# Fitting a nanobody to a charged, greasy patch on a DUF4348 protein

The target is a DUF4348 domain-containing protein from *Flavobacterium*. The site poses a mixed chemical problem: acids, bases and exposed aromatic rings sit close together, so a binder must pair charges and cover greasy surface at once. The binder is a nanobody, numbered sequentially along the chain.

Structures and outcomes here are both computed, not measured: each change in binding reflects how a structure prediction model rates that variant's interface. Whether any design really binds is unknown.

Target sequence: MKKYFLMFFVLIASLSSASYAQNTKTTVEDFNIFFDKFNSDSKFQVSRVIFPLKYQVNNEDFELTDYTMSKDKYKVLTLNRKSDEKYLKRTLSIKKHKATLQQRGLDNGIYVDYIFELKDNKWFLKTWIDQST

Starting nanobody: QVQLQESGGGLVQAGGSLRLSCTTSGLDFSRAILSWFRQAPGEEREFVGAILRGGGGTDYADSVKGRFTISRDNAKNTFYLQMNSLKTEDTAVYYCAAGRLPYFRRVSDLDYWGQGTQVTVSS

Modelled complex:
């Protein structure tokens, strides 16, 4: 009786541990669910930016110049506002480890790529490249 | 210390023209995105138009397209709002604003603001 009871208890504990570990380690975050939360929750957004944030912007000679931004200087973004579609078009490309949101002006010079990276099954804003004129 | 100062507001008859200026200091002017907003009494501040880096790209609210033109003078660190064919509905306090991100249509998109200048269009 004690031998079978101990074997049964160990089996239950092992299954519970395996199930917990599998749920926490194998779940890849869905980009669309991430992106919705990223744009609606400012604390969540800041937790998903790689700091110091490295980004590029055109100078007056149309050469890309490198910049960095510390966490305390970061301005929260909203990259899914419907009202912005009056003046820009968005194109989202989702790949296994990288997602790119392209923003292109309709009647203006907006030209920006926002680049997201999958790290440890979670999405992060890695950089953006602003070639707007 | 970034500063923006509007000038050129005043009283004008409907159908008339007015040019507003926004003089800036402490700003990397060539890299700024520059916007005009306006606020009528009892209304929220609304977007009028913007000029992007390099001075080639502009964007306007539908209510002012074809009547208003934004330009910039990098040598003077100044940008302008030329308002033509003015209507009584254009009566408002006009604000200039500046930001570095390519978002410019909402108040929250801009980092720096002027004090405003009154434009009154009489019938």
């Amino acid at each position: 009786m004690k031998k079978y009871f101990l074997m049964f208890f160990v089996l239950i504990a092992s299954l519970s541990s395996a199930s917990y570990a599998q749920n926490t380690k194998t779940t890849v975050e869905d980009f669309n669910i991430f992106f919705d939360k990223f744009n609606s929750d400012s604390k969540f957004q800041v937790s998903r930016v790689i700091f110091p944030l490295k980004y590029q912007v055109n100078n007056e000679d149309f050469e890309l110049t490198d910049y960095t931004m510390s966490k305390d200087k970061y301005k929260v973004l909203t990259l899914n506002r419907k009202s912005d579609e009056k003046y820009l078009k968005r194109t989202l490309s989702i790949k296994k480890h990288k997602a790119t949101l392209q923003q292109r002006g309709l009647d203006n010079g907006i030209y920006v790529d926002y680049i997201f990276e999958l790290k440890d099954n979670k999405w992060f804003l890695k950089t953006w490249i602003d070639q707007s004129t | 210390q970034v500063q923006l100062q509007e000038s050129g507001g005043g009283l004008v008859q409907a159908g008339g023209s007015l040019r507003l200026s926004c003089t800036t200091s402490g700003l990397d002017f060539s890299r700024a995105i520059l916007s005009w907003f306006r606020q009528a009494p009892g209304e929220e501040r609304e977007f009028v138009g913007a000029i992007l880096r390099g001075g080639g790209g502009t964007d306007y609210a539908d209510s002012v397209k074809g009547r208003f033109t934004i330009s910039r003078d990098n040598a003077k660190n100044t940008f302008y709002l030329q308002m033509n064919s003015l209507k009584t509905e254009d009566t408002a306090v006009y604000y200039c604003a500046a930001g570095r991100l390519p978002y410019f249509r909402r108040v929250s998109d801009l980092d720096y603001w002027g004090q405003g200048t009154q434009v009154t269009v009489s019938s």

On the target, Lys73, Lys75 and Arg81 supply positive charge, Glu60, Asp84 and Asp130 negative charge, and Tyr67, Tyr87, Ile110, Val112 and Trp128 greasy surface. In the starting model, the binder's CDR2 residue Arg53 forms a salt bridge with Asp130, while CDR3 residues Asp109 and Asp111 pair with Arg81 and Lys75. The binder's Leu101 covers Trp128.

## Step 1: G54P + P102A + F104Y

In CDR2, Gly54 makes no lasting contact. In CDR3, Pro102 rests on the target's Val112, and Phe104 on Tyr87 and Ile110.

With G54P + P102A + F104Y, this binder is predicted to grip the target better, and it becomes the template. The pose shifts: Pro54 brushes Phe62 and Thr133, Ala102 lies lightly among Ile110, Val112, Asp130 and Ser132, and Tyr104 touches Asn108 and Ile110. The binder's Arg100 now hydrogen-bonds to the backbone of Lys73. The three swaps came together, so none can take the credit.

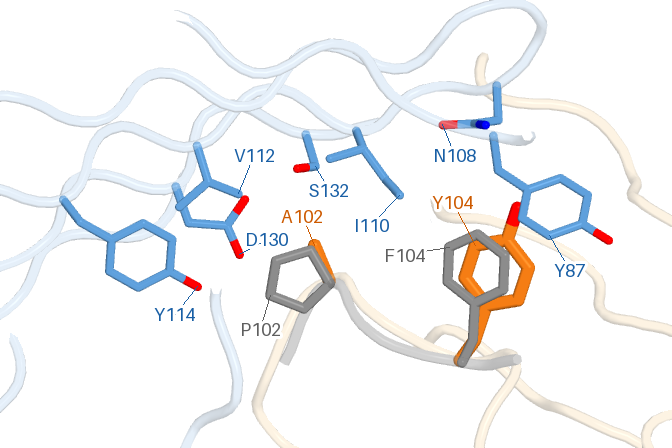
P102A and F104Y, old side chains gray and new ones orange, with target residues including Tyr87, Ile110 and Val112 in blue. These views use one predicted model apiece and draw its polar contacts as dashes; some don't hold up in repeat predictions, and the text doesn't count them.

## Step 2: V107L

Val107, in CDR3, has no lasting contact with the target.

The affinity conferred by V107L is predicted to trail that of the template, which stays as it was. Leu107 makes no lasting contact either, so the contacts don't explain the loss.

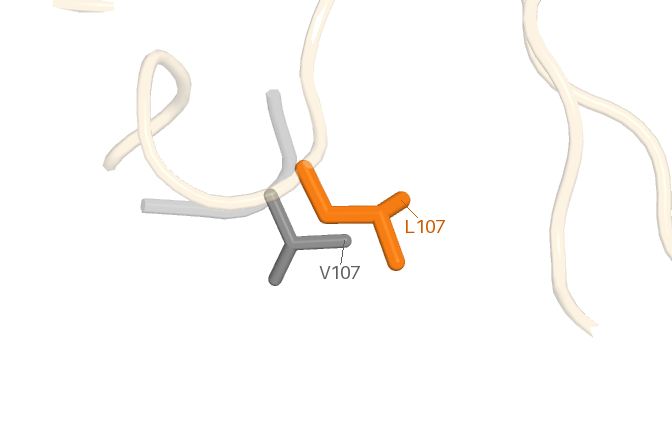
V107L, with no target residue close enough to be drawn.

## Step 3: R53Y

Arg53 holds its salt bridge with the target's Asp130 and also lies against Thr133.

The predicted grip of the R53Y variant on the target loosens greatly, and the template is kept. The model finds no reliable placement for this variant. A likely reason is charge: tyrosine has no positive group to pair with Asp130.

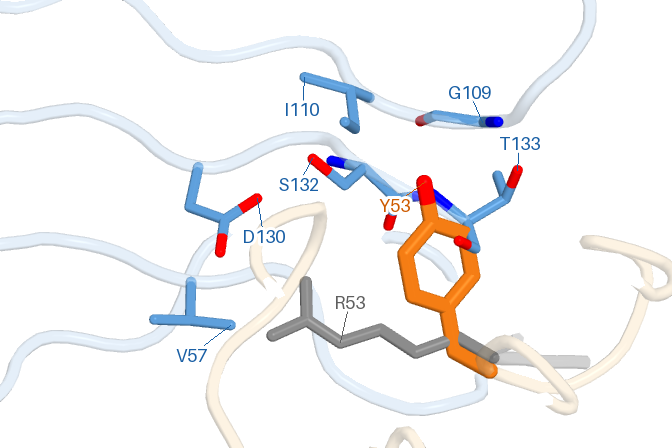
R53Y laid onto the earlier design's pose, near Val57, Asp130 and Thr133 of the target.

## Step 4: A102W

The template's Ala102 sits lightly among Ile110, Val112, Asp130 and Ser132.

Given A102W, the variant is expected to fall short of the template in binding the target, so alanine stays. Trp102 actually touches more, reaching Val112, Tyr114, Trp128 and Asp130 and hydrogen-bonding to Tyr114. But the binder's Tyr103 loses its contacts with Ile110 and Tyr114, and Arg106 its salt bridge with Asp84. The bulky ring probably displaces its neighbors.

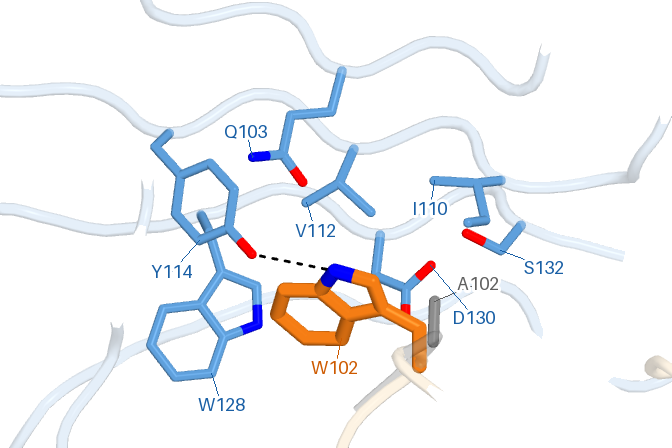
A102W beside Val112, Tyr114, Trp128 and Asp130 of the target.

## Step 5: R106H

Arg106, in CDR3, forms a salt bridge with the target's Asp84 but also lies against Arg81, a like charge.

If R106H is made, binding to the target is predicted to be better, and the swap is carried forward. His106 still rests on Arg81, though the salt bridge goes, as does a hydrogen bond from the backbone of the binder's Asp109 to Lys75. Histidine usually carries less positive charge than arginine, so reduced repulsion from Arg81 may outweigh those losses.

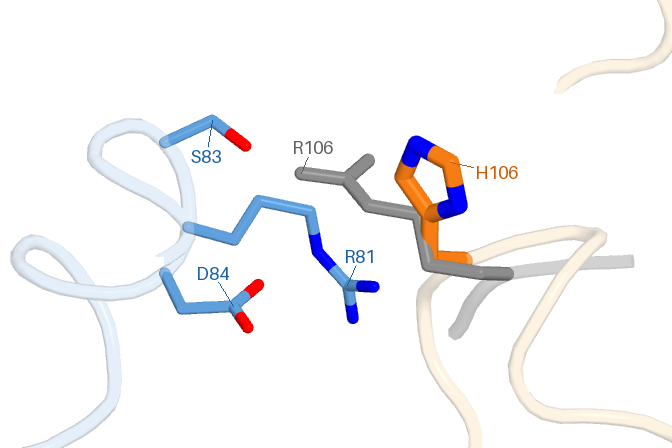
R106H near Arg81, Ser83 and Asp84 of the target.

## Step 6: F29I + R100L + A102G

Phe29, in CDR1, has no lasting target contact. Arg100 hydrogen-bonds to the backbone of Lys73, and Ala102 keeps its light contacts around Val112.

The F29I + R100L + A102G variant's predicted binding to the target falls far below the template's, and all three swaps are dropped. No dependable pose emerges. Leucine cannot replace arginine's side-chain hydrogen bond, which may contribute, but the swaps cannot be separated here.

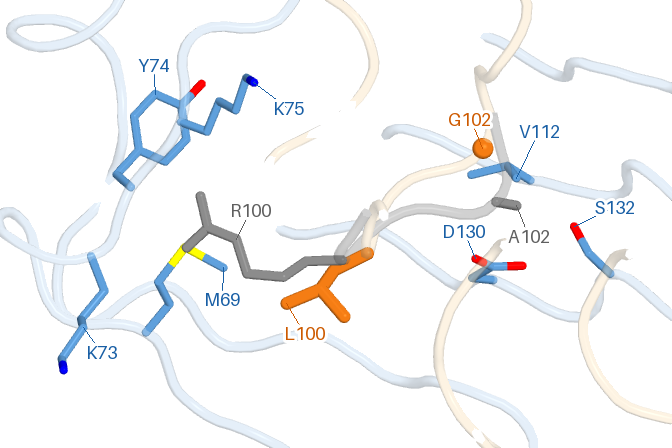
A102G and R100L near Lys73, Val112 and Asp130 of the target.

## Step 7: S30L + D109F + D111L

Ser30, in CDR1, rests on the target's Glu60. Asp109 forms a salt bridge with Arg81, and Asp111 one with Lys75.

With S30L + D109F + D111L, this binder is predicted to grip the target far worse, and the template stands. The model is left without a trustworthy pose. Two acids facing basic residues have become greasy, a plausible cause, though the share of each swap is unknown.

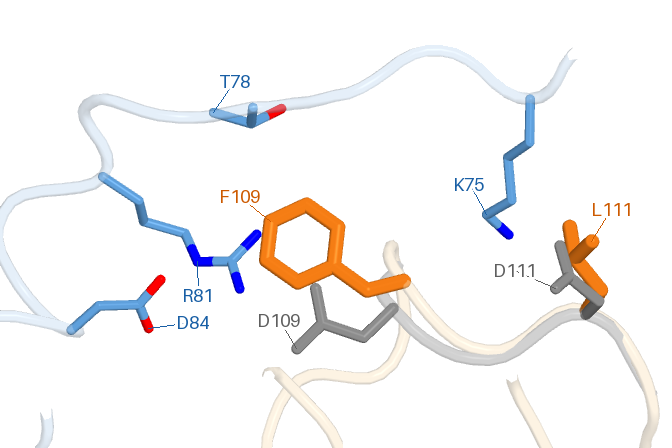
D109F and D111L laid onto the earlier design's pose, near Lys75, Arg81 and Asp84 of the target.

## Step 8: A32V + G57S + Y103S

Ala32 in CDR1 and Gly57 in CDR2 make no lasting contact. The binder's Tyr103 lies against the target's Gln103, Ile110 and Tyr114, with hydrogen bonds to Gln103 and Tyr114.

The affinity conferred by A32V + G57S + Y103S is predicted to exceed that of the template, and all three are carried forward. Ser57 hydrogen-bonds to the backbone of Thr133 through both its backbone and its side chain. Ser103 merely grazes Arg81 and Asp84, and Val32 touches nothing lasting. The new polar contacts at Ser57 may compensate for the lost tyrosine, but the bundle leaves this unproven.

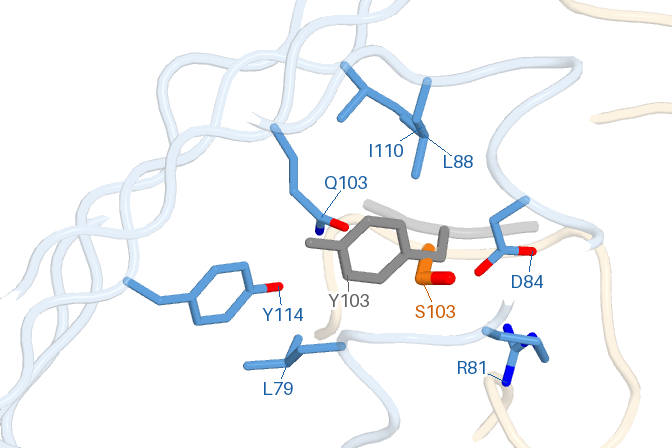
Y103S near Arg81, Gln103, Ile110 and Tyr114 of the target.

## Step 9: R100K + S103G + R105S

Arg100 bonds to the backbone of Lys73, Ser103 grazes Arg81 and Asp84, and Arg105 lies against Tyr87 with a hydrogen bond to it.

The predicted grip of the R100K + S103G + R105S variant on the target loosens greatly, so the template is unchanged. No convincing pose is found. Serine is much shorter than arginine and may not reach Tyr87, but the other two swaps could matter as much.

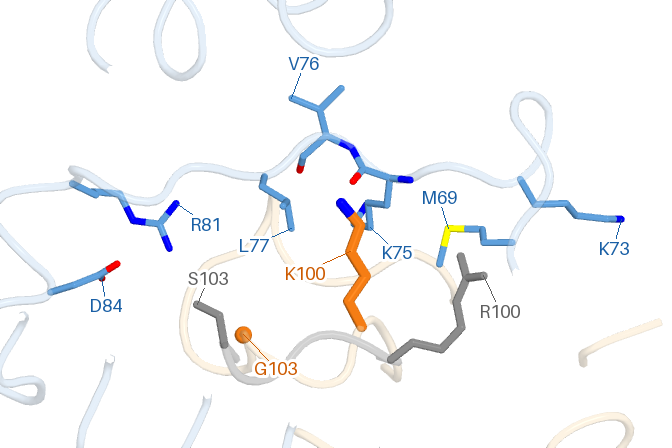
R100K and S103G laid onto the earlier design's pose, near Lys73, Arg81 and Asp84 of the target.

## Step 10: A102V

Ala102 now rests on the target's Val112.

Given A102V, the variant is expected to fall far short of the template in binding the target, and alanine remains. Val102 touches Ile110, Val112 and Asp130, more than alanine does, while the binder's Leu52 loses Thr133. As with tryptophan, extra contact at 102 doesn't pay, perhaps because the added bulk disturbs the surrounding fit.

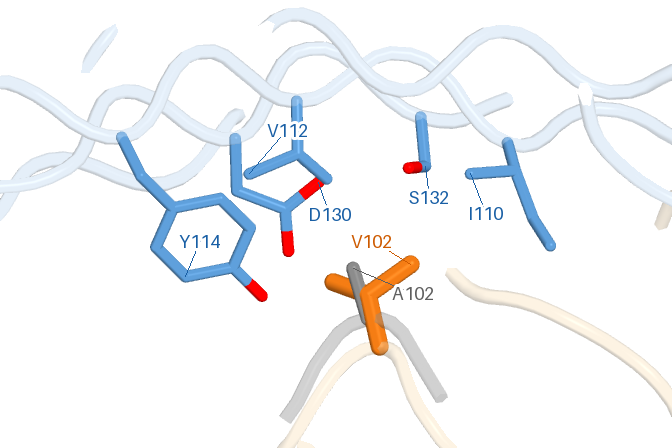
A102V among Ile110, Val112, Tyr114 and Asp130 of the target.

## Step 11: R31I + R100K + D109L

Arg31, in CDR1, lies against Tyr67 and hydrogen-bonds to Tyr55. Arg100 holds the backbone of Lys73, and Asp109 pairs with Arg81.

If R31I + R100K + D109L is made, binding to the target is predicted to be far poorer, and the template is retained. The pose is again unreliable. Leucine cannot form the salt bridge with Arg81, nor isoleucine the side-chain hydrogen bond to Tyr55; which loss matters most is unresolved.

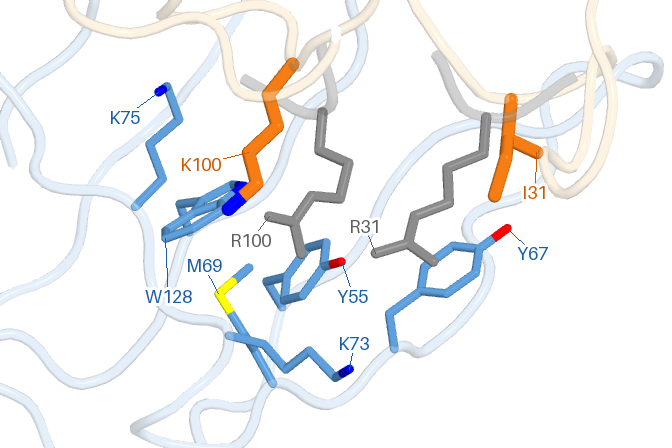
R31I and R100K laid onto the earlier design's pose, near Tyr55, Tyr67 and Lys73 of the target.

## Step 12: D28T

Asp28, in CDR1, just grazes the target's Tyr67.

The D28T variant's predicted binding to the target parallels the template's, and Asp28 is kept. Thr28 makes no lasting contact. So little was touching before that a small effect is unsurprising.

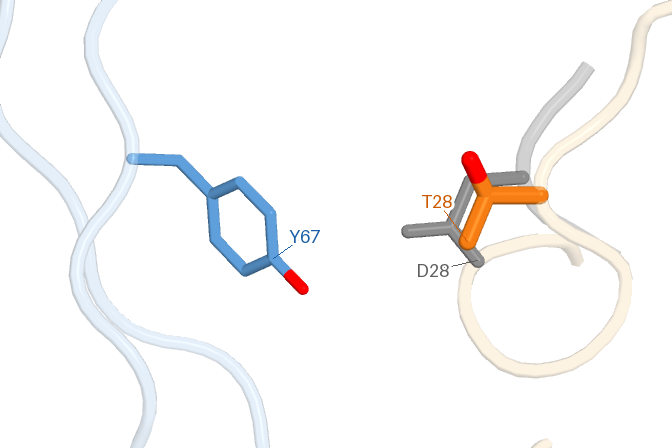
D28T near Tyr67 of the target.

## Step 13: G99S

Gly99, near the start of CDR3, has no lasting contact with the target.

With G99S, this binder is predicted to grip the target better, and the swap joins the template. Ser99 touches nothing lasting itself. Elsewhere, the backbone of Asp109 regains its hydrogen bond to Lys75, while Leu101 loses Leu77. Serine is less flexible than glycine and may steady the loop, but the contacts alone don't settle it.

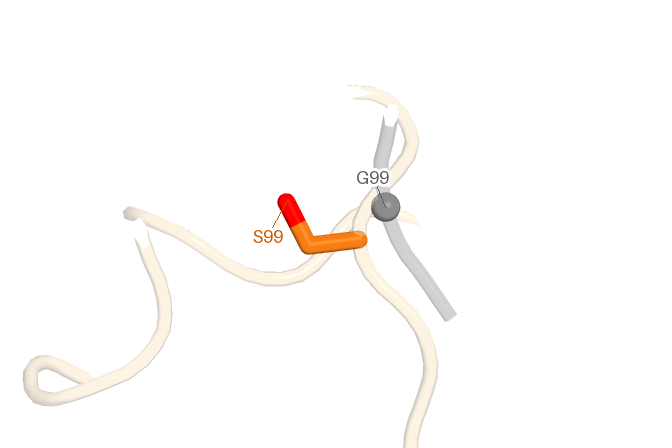
G99S, with no target residue close enough to be drawn.

## Step 14: A102G

Ala102 lies lightly among Ile110, Val112, Asp130 and Ser132.

The affinity conferred by A102G is predicted to trail that of the template by a wide margin, so alanine stays. Gly102 keeps only faint contact with Ile110 and Asp130. Ser30 loses Glu60, and the backbone of Asp109 loses Lys75. Without its methyl group, the residue covers less greasy surface and frees the loop to move, a likely handicap.

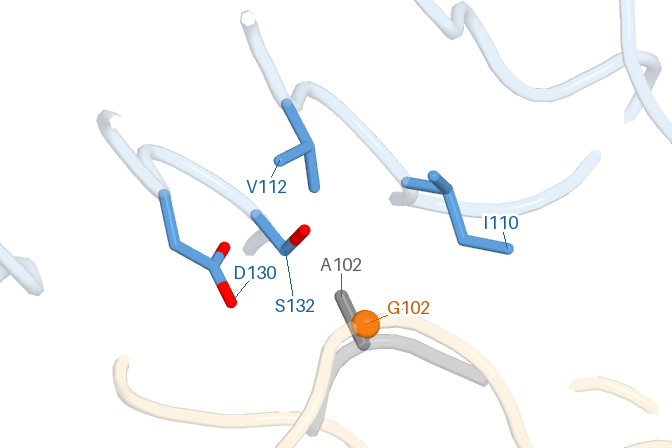
A102G beside Ile110, Val112, Asp130 and Ser132 of the target.

## Step 15: R100D

Arg100's side chain hydrogen-bonds to the backbone of Lys73.

The predicted grip of the R100D variant on the target loosens greatly, and arginine is kept. Asp100 makes no lasting contact, despite a charge opposite to that of Lys73. The backbone of Asp109 also loses Lys75, while Arg31 gains a hydrogen bond to Tyr55. Aspartate is probably too short to replace arginine's reach.

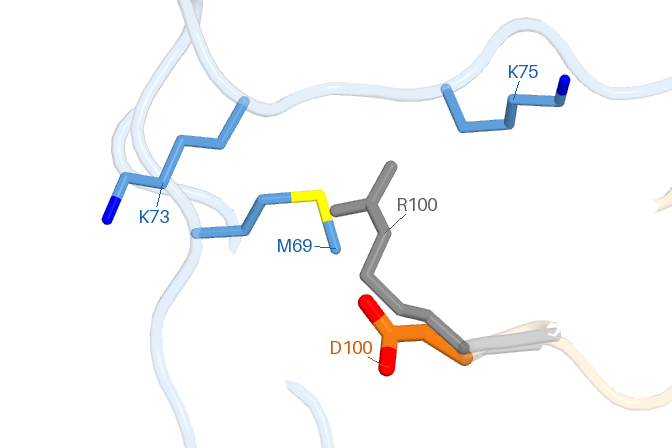
R100D near Met69, Lys73 and Lys75 of the target.

## Step 16: A102P + L34N + L110P

Ala102 keeps its light contacts around Val112. Leu34, in CDR1, has no lasting contact, and Leu110, in CDR3, only skims Lys75.

Given A102P + L34N + L110P, the variant is expected to fall far short of the template in binding the target, which is left unaltered. No credible pose results. Proline restricts the backbone, so two in CDR3 may distort the loop, but L34N could also contribute.

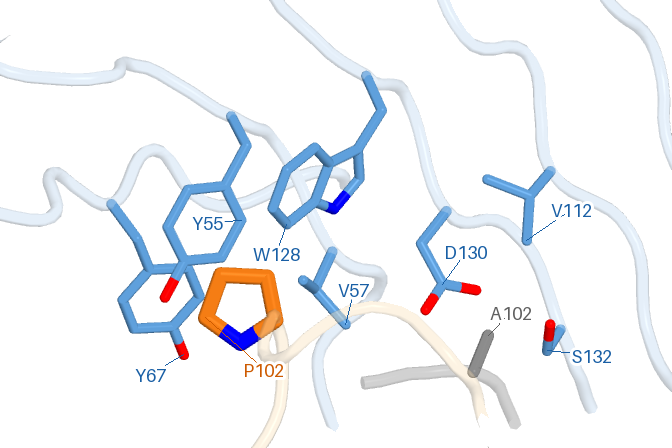
A102P laid onto the earlier design's pose, near Val112, Trp128 and Asp130 of the target.

## The best design

The best design is the template set by G99S. It combines G54P, P102A, F104Y, R106H, A32V, G57S, Y103S and G99S, and is predicted to bind far better than the starting nanobody.

Final nanobody: QVQLQESGGGLVQAGGSLRLSCTTSGLDFSRVILSWFRQAPGEEREFVGAILRPGGSTDYADSVKGRFTISRDNAKNTFYLQMNSLKTEDTAVYYCAASRLASYRHVSDLDYWGQGTQVTVSS

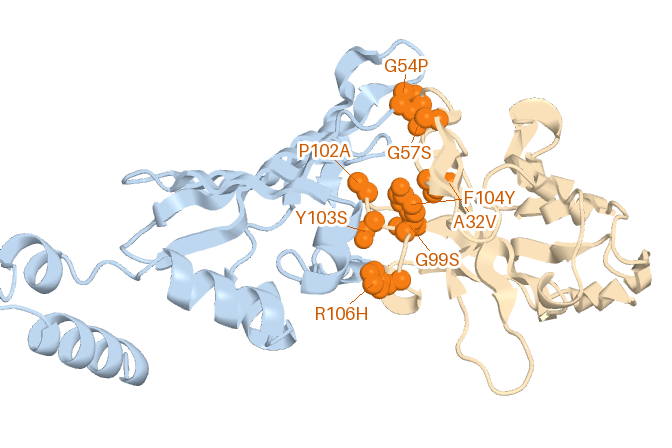
The whole final complex, target pale blue and binder pale orange, with the side chains that differ from the start as orange spheres.

## What this target wants from a binder

The predictions favor a positive side chain at 53 to meet Asp130; tyrosine, the only replacement tried, fares far worse. They also favor arginine at 100, where its side chain holds the backbone of Lys73. Aspartate alone fails to replace it in the model, and leucine and lysine appear only in bundles that do poorly.

Position 102 favors alanine. Glycine, valine and tryptophan each lower predicted binding on their own, so more contact is not automatically better. Proline was present at the start, but its return alone was never tested.

Acids at 109 and 111 suit Arg81 and Lys75, and greasy replacements are best avoided, though they were tried only in bundles. The same doubt covers Arg105 against Tyr87. At 106, histidine is favored over arginine beside Arg81.

Pro54, Ser57 and Tyr104 all touch the target in the final model, but each arrived with other swaps, so their separate worth is open. Position 28 looks tolerant of threonine. Positions 99 and 107 show that residues without lasting target contact can still shift the prediction, so they deserve testing too.